# Editing a minibinder against a Lachnospiraceae DUF4406 protein

The target was a DUF4406 domain-containing protein from Lachnospiraceae.

Target sequence: MTNTTDRKYRPLVYICSPYSGDTEANIKKARDFCRFALDQGQIPLAPHLMFPQFMTDADPAERELAIFMDIVLMGKCSEVWVLNERISEGMEIEIAKAKQRRQKVRYFNGSYEEVEQA

Starting binder: MVKLYVDPDAAAIKGRLEELARELSSRLKDYTITIGVTKYGRSWVIDIEKGGEILALYRLKDVDLEEVYEEVKRIARSVVEDLEEEQ

Predicted complex (target, then binder):
């Protein structure tokens, strides 16, 4: 039985990382980045690990809708965590929106060391 | 009321965006929207939000600032027209 009165608060963080292209490698990277965020006391939210189970990038209208839904969910997060390796077009949109919203954006390299934004 | 976020790289059109925002603000009595113009890499992202809800979202690649301004004007006027019909 979970003791909810002792459970420590975990902020919700949006996981910004690539999906399209080398999809299998990108999914693995997203899962590993989520695990890192979890180990850092966060609740990782990675919609690009979920939406592709029932939506497709092959349909441009669905890809645009998925980006829109990602940005809605990102707005509910405390912070945005970016895997700062190769920034995809979808990631550019998400980062730009986070900046416009004045959300805290943190960048992590492939070794999960926090780096400064450009 | 129309609020703006204008990327520093769009400073050359900021005055015109402010003038547009003032015009559109006079048409919105109870709504507040935020128009964002943000640069990332070779892309410009234009977005319009009302209370955290996205009303418009566009990405322009490899365009100059005159094109960015014209697209913001077109998009923002369309959004405000729709909101006026709700008032």
């Amino acid at each position: 039985m979970t003791n909810t009165t002792d459970r420590k608060y975990r902020p919700l963080v949006y996981i910004c990382s690539p999906y399209s292209g080398d999809t299998e490698a990108n999914i693995k990277k997203a899962r590993d980045f989520c695990r890192f965020a979890l180990d850092q006391g966060q609740i990782p939210l990675a919609p690009h690990l979920m939406f592709p189970q029932f939506m497709t990038d092959a349909d441009p209208a669905e890809r645009e809708l998925a980006i829109f839904m990602d940005i809605v969910l990102m707005g509910k997060c405390s912070e945005v965590w970016v895997l700062n390796e190769r920034i995809s077009e979808g990631m550019e949109i998400e980062i730009a929106k986070a900046k416009q919203r004045r959300q805290k954006v943190r960048y992590f390299n492939g070794s999960y060391e926090e780096v400064e934004q450009a | 009321m129309v609020k703006l976020y204008v990327d520093p790289d769009a400073a050359a059109i900021k005055g015109r965006l402010e003038e547009l925002a003032r015009e559109l603000s006079s048409r919105l009595k109870d709504y507040t929207i935020t128009i964002g113009v943000t640069k990332y890499g070779r892309s410009w992202v234009i977005d319009i939000e009302k209370g955290g809800e996205i009303l418009a979202l566009y990405r322009l690649k490899d365009v100059d600032l005159e094109e960015v301004y014209e697209e913001v004007k077109r998009i923002a006027r369309s959004v405000v027209e729709d909101l006026e019909e709700e008032q």

Every structure and effect on binding described here was predicted computationally rather than measured.

## Y40E and I54V

The first variant combined Y40E, on the binder's second strand, with I54V, on its fourth, and was predicted to impair binding. Neither it nor the starting binder could be placed reliably on the target, so no contacts explained the difference. The starting sequence remained the working design.

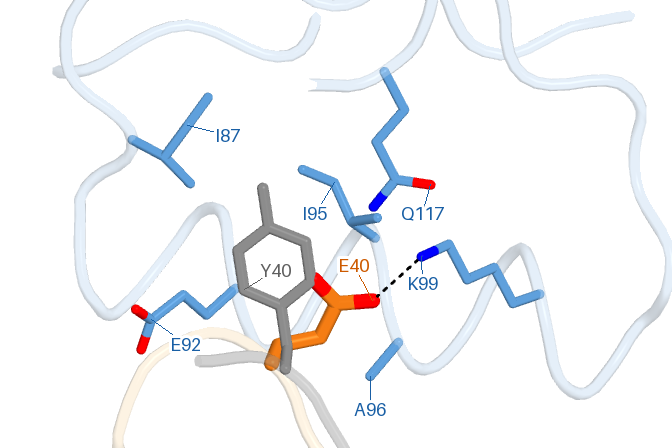
Y40E near target Glu92, Ile95 and Ala96, with the old side chain gray, the new one orange and target residues blue. Dashes in these pictures mark polar contacts in a single prediction; the text follows the consensus of the predictions, so the two can differ.

## Y40I and G41R

Together, Y40I and the adjacent loop edit G41R were predicted to improve binding greatly. A well-defined complex appeared, with binder Ile40 resting against target Glu92 and Ile93. Binder Arg41 lay along target Ser88 and Glu89, formed a salt bridge with Glu92 and hydrogen-bonded to the backbone of Ile87. A compact hydrophobic group beside a long cation plausibly suited this partly nonpolar, partly acidic surface. Both edits entered the working design.

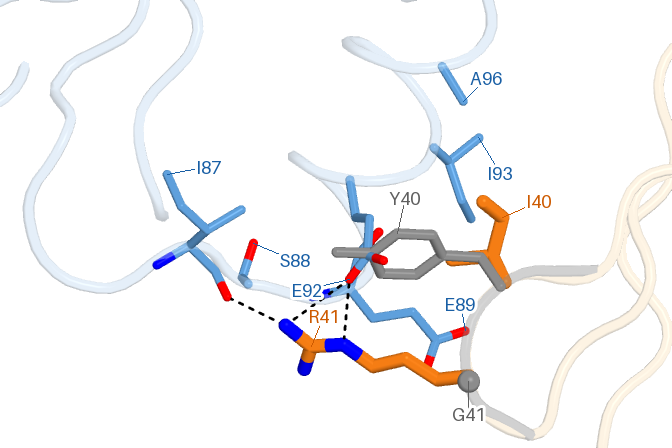
Y40I and G41R near target Ile87, Glu92 and Ile93, with the old binder laid onto the new pose.

## A11K and I40A

Pairing A11K with I40A was expected to hurt badly. The complex lost its defined arrangement. Binder Ala11, in the first helix, had made no lasting target contact, so suspicion fell mainly on position 40, where alanine offered little to cover target Ile93.

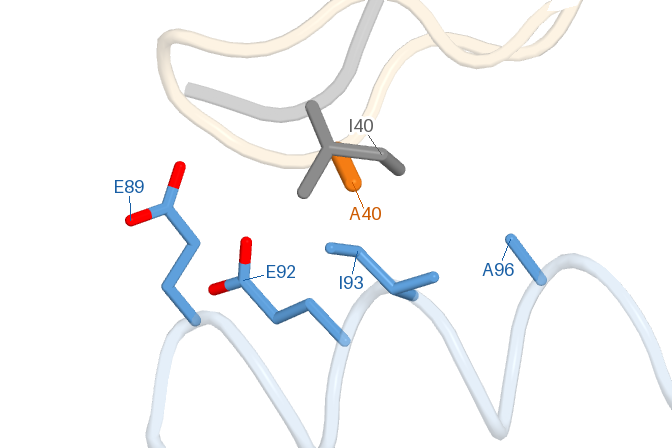
I40A beside target Glu92 and Ile93.

## Y58A

Y58A, on the fourth strand, was predicted to be tolerated. Neither side chain touched the target consistently, although binder Gly52 and Ile54 lost contacts with target Arg101. With no clear gain, the working design kept Tyr58.

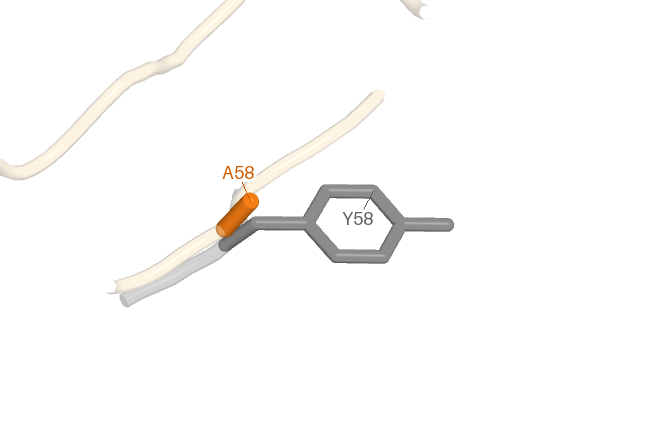
Y58A, with no target residue close enough to draw.

## R41L and V45L

The variant carrying R41L and V45L was predicted to be severely damaging. No reliable placement survived. Leucine could supply neither the salt bridge nor the hydrogen bond of binder Arg41, while enlarging Val45, on the third strand, may have disturbed its fit against target Ile93.

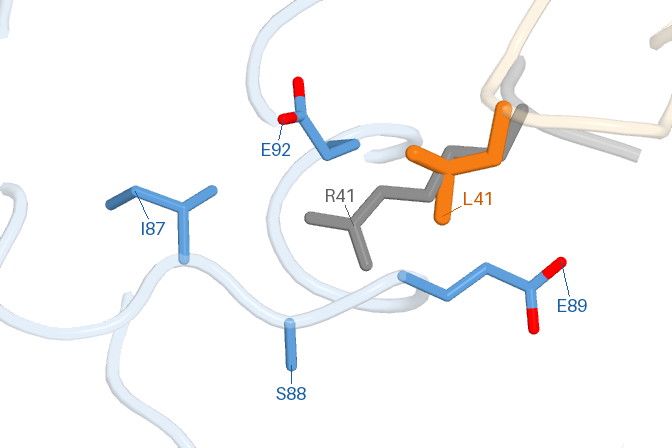
R41L near target Ile87, Ser88, Glu89 and Glu92.

## I40R and E49H

I40R with E49H was expected to impair binding sharply. The binder's position became uncertain. One edit put a charge where binder Ile40 had covered target Ile93; the other removed the third-strand carboxylate that paired with target Lys97 and Arg101. Either could have been responsible.

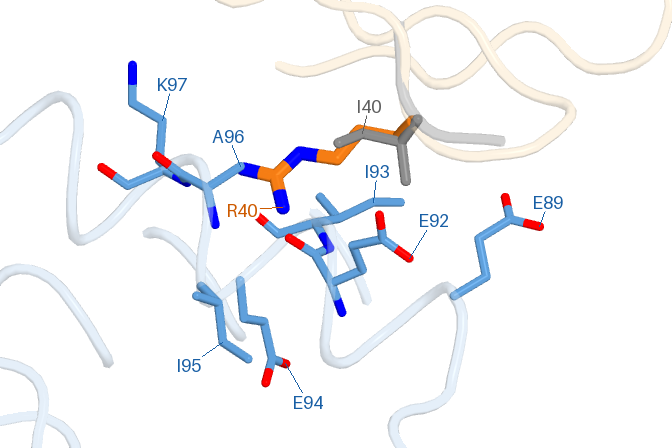
I40R near target Glu92 and Ile93, with the variant laid onto the earlier pose.

## I40L and A56S

A large loss of binding was predicted for I40L with A56S. Again there was no dependable complex. Leucine branches farther from the backbone than isoleucine and may have fitted target Glu92 and Ile93 poorly. However, binder Ala56, which had grazed target Phe68 from the fourth strand, also became polar, leaving the cause unresolved.

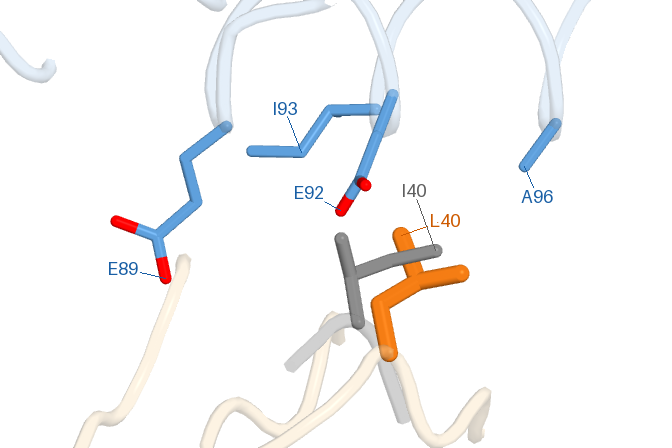
I40L beside target Glu92 and Ile93.

## R41W

On its own, R41W was predicted to be highly damaging. The defined interface disappeared. Tryptophan, like leucine, offered packing surface but no positive charge, suggesting that this binder loop needed arginine's flexible reach toward target Glu92 and the Ile87 backbone.

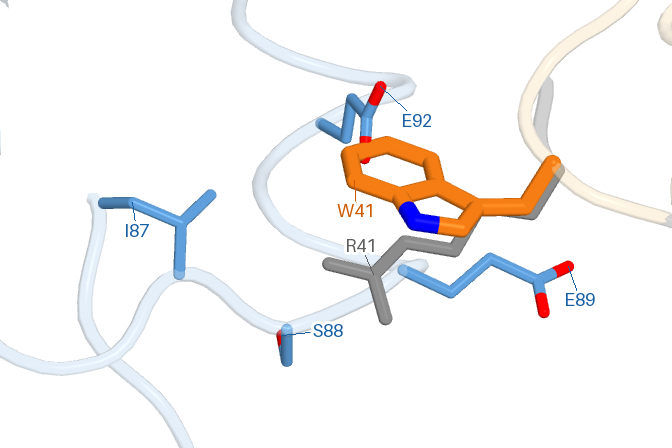
R41W near target Ile87 and Glu92, with the variant laid onto the earlier pose.

## E49K and K61I

Combining E49K with K61I was expected to hurt substantially. The variant had no trustworthy placement. Binder Lys61, on the fourth strand, had only brushed target Glu89, so the likelier cause was charge reversal at position 49, which would turn attraction to target Lys97 and Arg101 into repulsion.

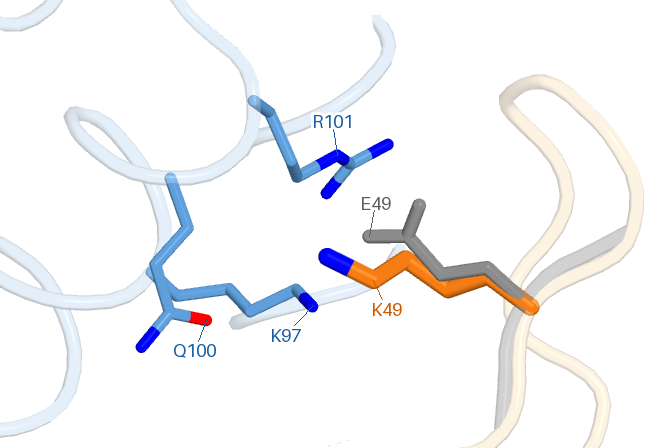
E49K near target Lys97 and Arg101, with the variant laid onto the earlier pose.

## S43P

The single edit S43P was predicted to impair binding severely. Binder Ser43 had hydrogen-bonded to target Glu89, and with proline the whole arrangement became uncertain. Proline lacks both a hydroxyl and a backbone NH, and it may also have distorted the third strand close to binder Arg41.

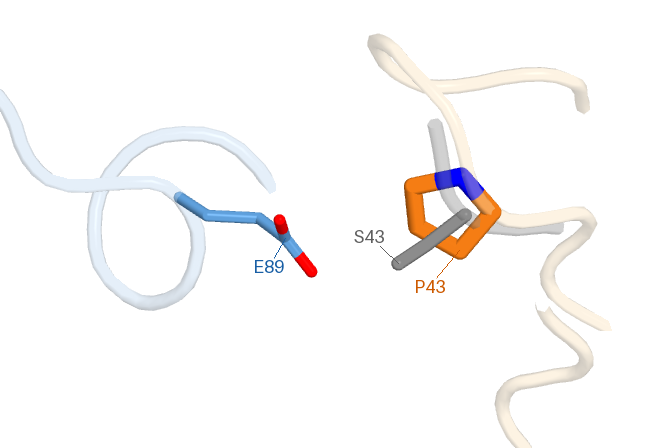
S43P beside target Glu89.

## E49Y and L55M

E49Y and L55M together were expected to hurt. Binder Tyr49 still leaned on target Arg101, but the salt bridges to it and Lys97 were gone, probably a costly exchange. On the fourth strand, binder Met55 skimmed target Phe68 just as leucine had. Other losses included binder Thr38's hydrogen bond to target Gln100 and binder Glu53's salt bridge with target Lys76.

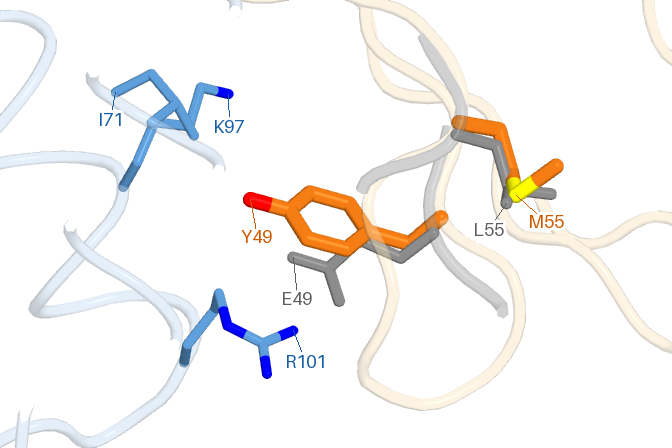
E49Y and L55M near target Ile71, Lys97 and Arg101.

## I40Y

Restoring the original tyrosine with I40Y was predicted to be very damaging. The complex lost definition even with binder Arg41 present, so arginine alone did not account for the earlier gain. The ring was presumably a poor shape for the spot beside target Glu92 and Ile93.

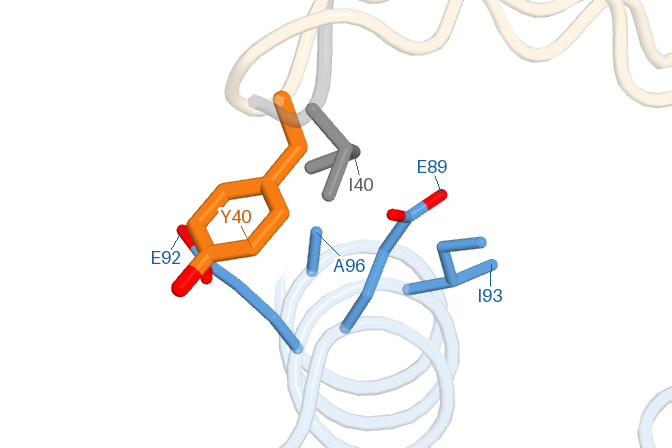
I40Y near target Glu92 and Ile93, with the variant laid onto the earlier pose.

## I54L and L57Y

The fourth-strand edits I54L and L57Y were predicted to leave binding about the same. Both binder positions stayed against target Phe68 and Ile71. Leu54 exchanged target Arg101 for Val72, and Tyr57 also reached target Ile67. This hydrophobic patch seemed to accept varied shapes, but contacts elsewhere were both gained and lost, and neither edit was kept.

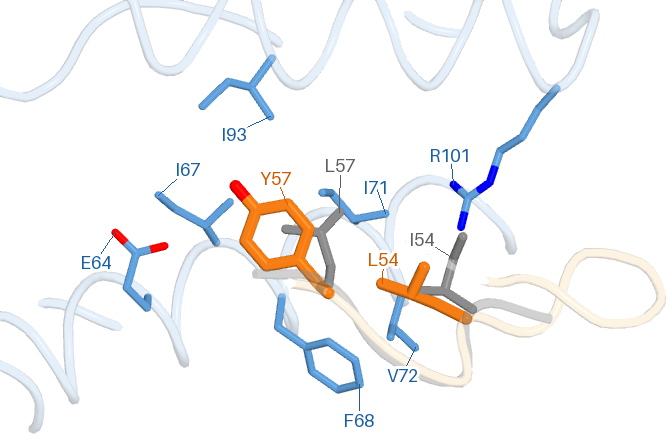
I54L and L57Y near target Ile67, Phe68, Ile71 and Val72.

## R41L and K61Y

For R41L with K61Y, the prediction was a steep decline in binding. The binder again lacked a settled position. Its Lys61 had made only a marginal contact with target Glu89, so the loss of binder Arg41's polar interactions was the more plausible explanation.

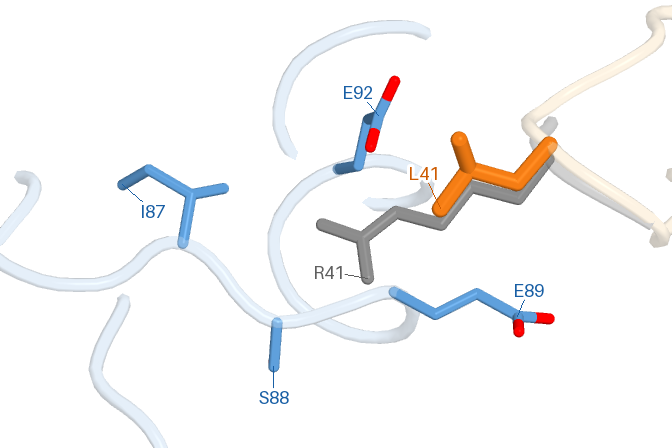
R41L near target Ile87 and Glu92, with the variant laid onto the earlier pose.

## R59I

R59I, on the fourth strand, was predicted to be advantageous. Binder Arg59 had formed salt bridges with target Glu64 and Glu89, but also sat near the like-charged Arg63. Isoleucine packed against target Glu64 and Ile93, and its backbone hydrogen-bonded to Glu64. Better packing and relief from repulsion apparently outweighed two lost ion pairs. Nearby, binder Leu57 traded target Ile71 for Ile67. The edit joined the working design.

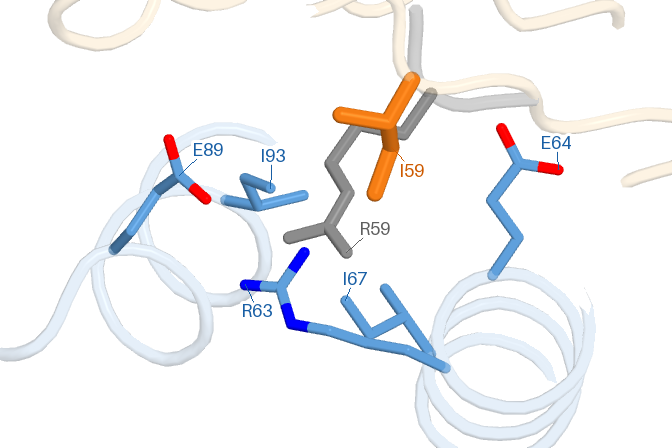
R59I among target Arg63, Glu64, Glu89 and Ile93.

## D47S and E49H

Replacing two third-strand acids through D47S and E49H was predicted to impair binding. Binder Ser47 made a hydrogen bond to target Lys97 in place of a salt bridge, while His49 held no lasting contact. The target's Lys97 and Arg101 evidently favored charged partners over largely neutral ones.

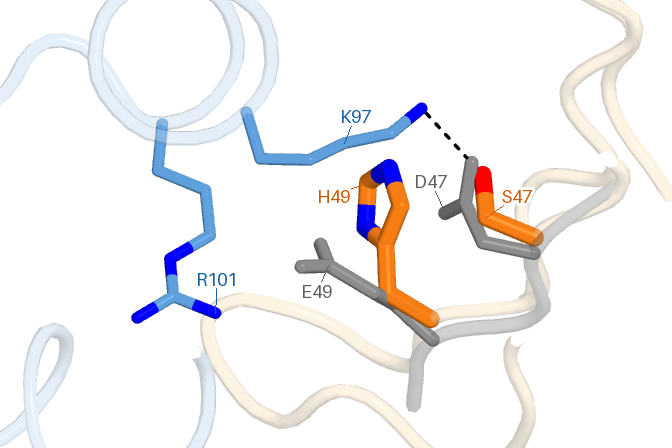
D47S and E49H near target Lys97 and Arg101.

## K61Y

Tested alone, K61Y was expected to be neutral. In the working design, binder Lys61 now formed a salt bridge with target Glu89, whereas tyrosine made no persistent contact. That bridge thus seemed dispensable, which supported blaming R41L when the two edits were paired. Lys61 stayed.

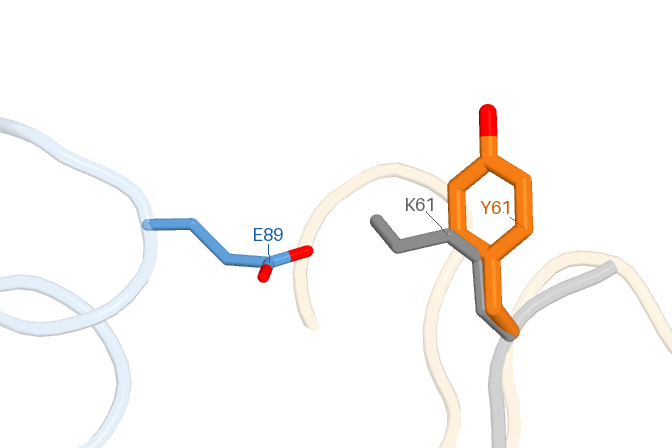
K61Y beside target Glu89.

## D47E and L57K

D47E with L57K was predicted to do major damage to binding. Binder Glu47 preserved the salt bridge to target Lys97, but Lys57 abandoned target Ile67 and Phe68 to pair with Glu64 and touch Ile93. The binder shifted, its Ile40 leaving target Ile93 and its Arg41 losing the hydrogen bond to target Ile87. Placing a charge on the hydrophobic patch was the probable cause, though neither edit was tested separately.

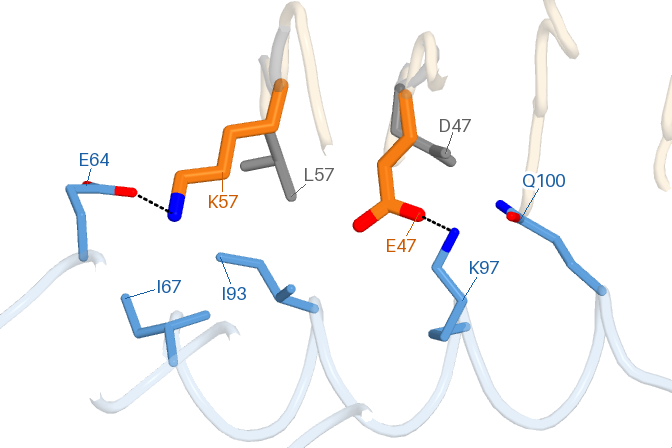
D47E and L57K near target Glu64, Ile67 and Lys97, with the old binder laid onto the new pose.

## E53Q and I54F

The neighboring edits E53Q and I54F were predicted to improve binding. Binder position 53 had no stable target contact before or after. Phe54 kept isoleucine's contacts with target Phe68, Ile71 and Val72 and extended to Lys97. Binder Leu57 regained target Ile71 and binder Asp47 packed against target Lys97, although binder Gly52 lost its backbone hydrogen bond to target Arg101. The larger ring plausibly covered the patch better, but removing a negative charge may also have contributed. Both edits were kept.

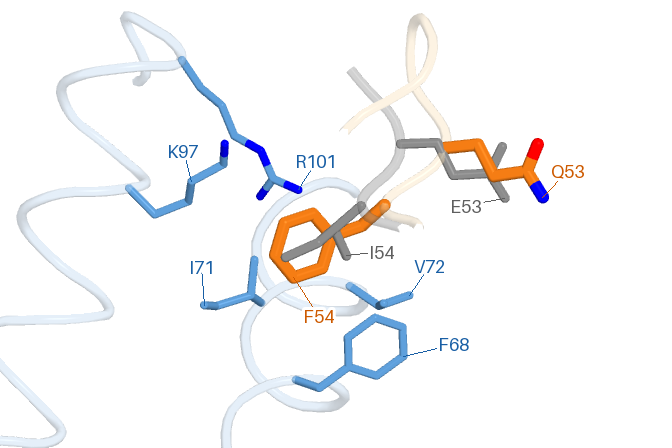
E53Q and I54F near target Phe68, Ile71, Val72 and Lys97.

## The final design

The best design carried Y40I, G41R, E53Q, I54F and R59I. It was predicted to bind far better than the starting sequence, through a confidently modelled interface.

Final binder: MVKLYVDPDAAAIKGRLEELARELSSRLKDYTITIGVTKIRRSWVIDIEKGGQFLALYILKDVDLEEVYEEVKRIARSVVEDLEEEQ

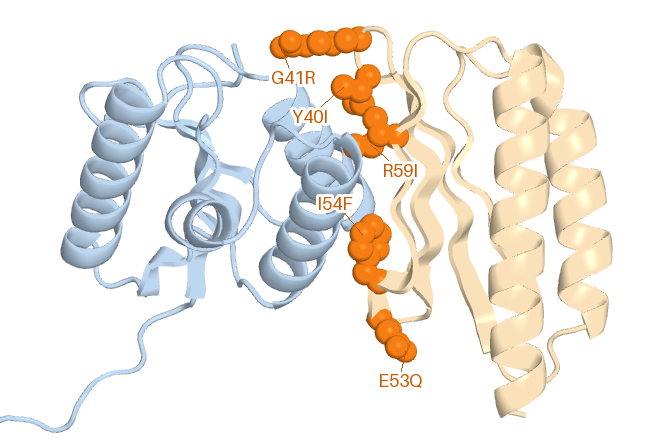
The final complex, with the target pale blue, the binder pale orange and side chains that differ from the start as orange spheres.

## What this target wants from a binder

The predictions favored a binder whose strands laid nonpolar side chains across the target's helices, with complementary charges alongside. Binder Ile40, Val45 and Ile59 gathered around target Ile93, while Phe54 and Leu57 covered the patch formed by target Ile67, Phe68, Ile71 and Val72. Position 40 did best with isoleucine, whereas positions 54 and 57 accepted both aliphatic and aromatic groups.

Among polar contacts, the predictions favored binder Arg41 reaching target Glu92 and the Ile87 backbone, binder Ser43 hydrogen-bonding to target Glu89, and acids at binder positions 47 and 49 facing target Lys97 and Arg101. Binder positions 58 and 61 appeared forgiving.

Single edits argued against tyrosine at binder position 40, tryptophan at 41, proline at 43 and arginine at 59, close to target Arg63. Paired edits suggested, less directly, avoiding any loss of negative charge at binder position 49 and any lysine at 57.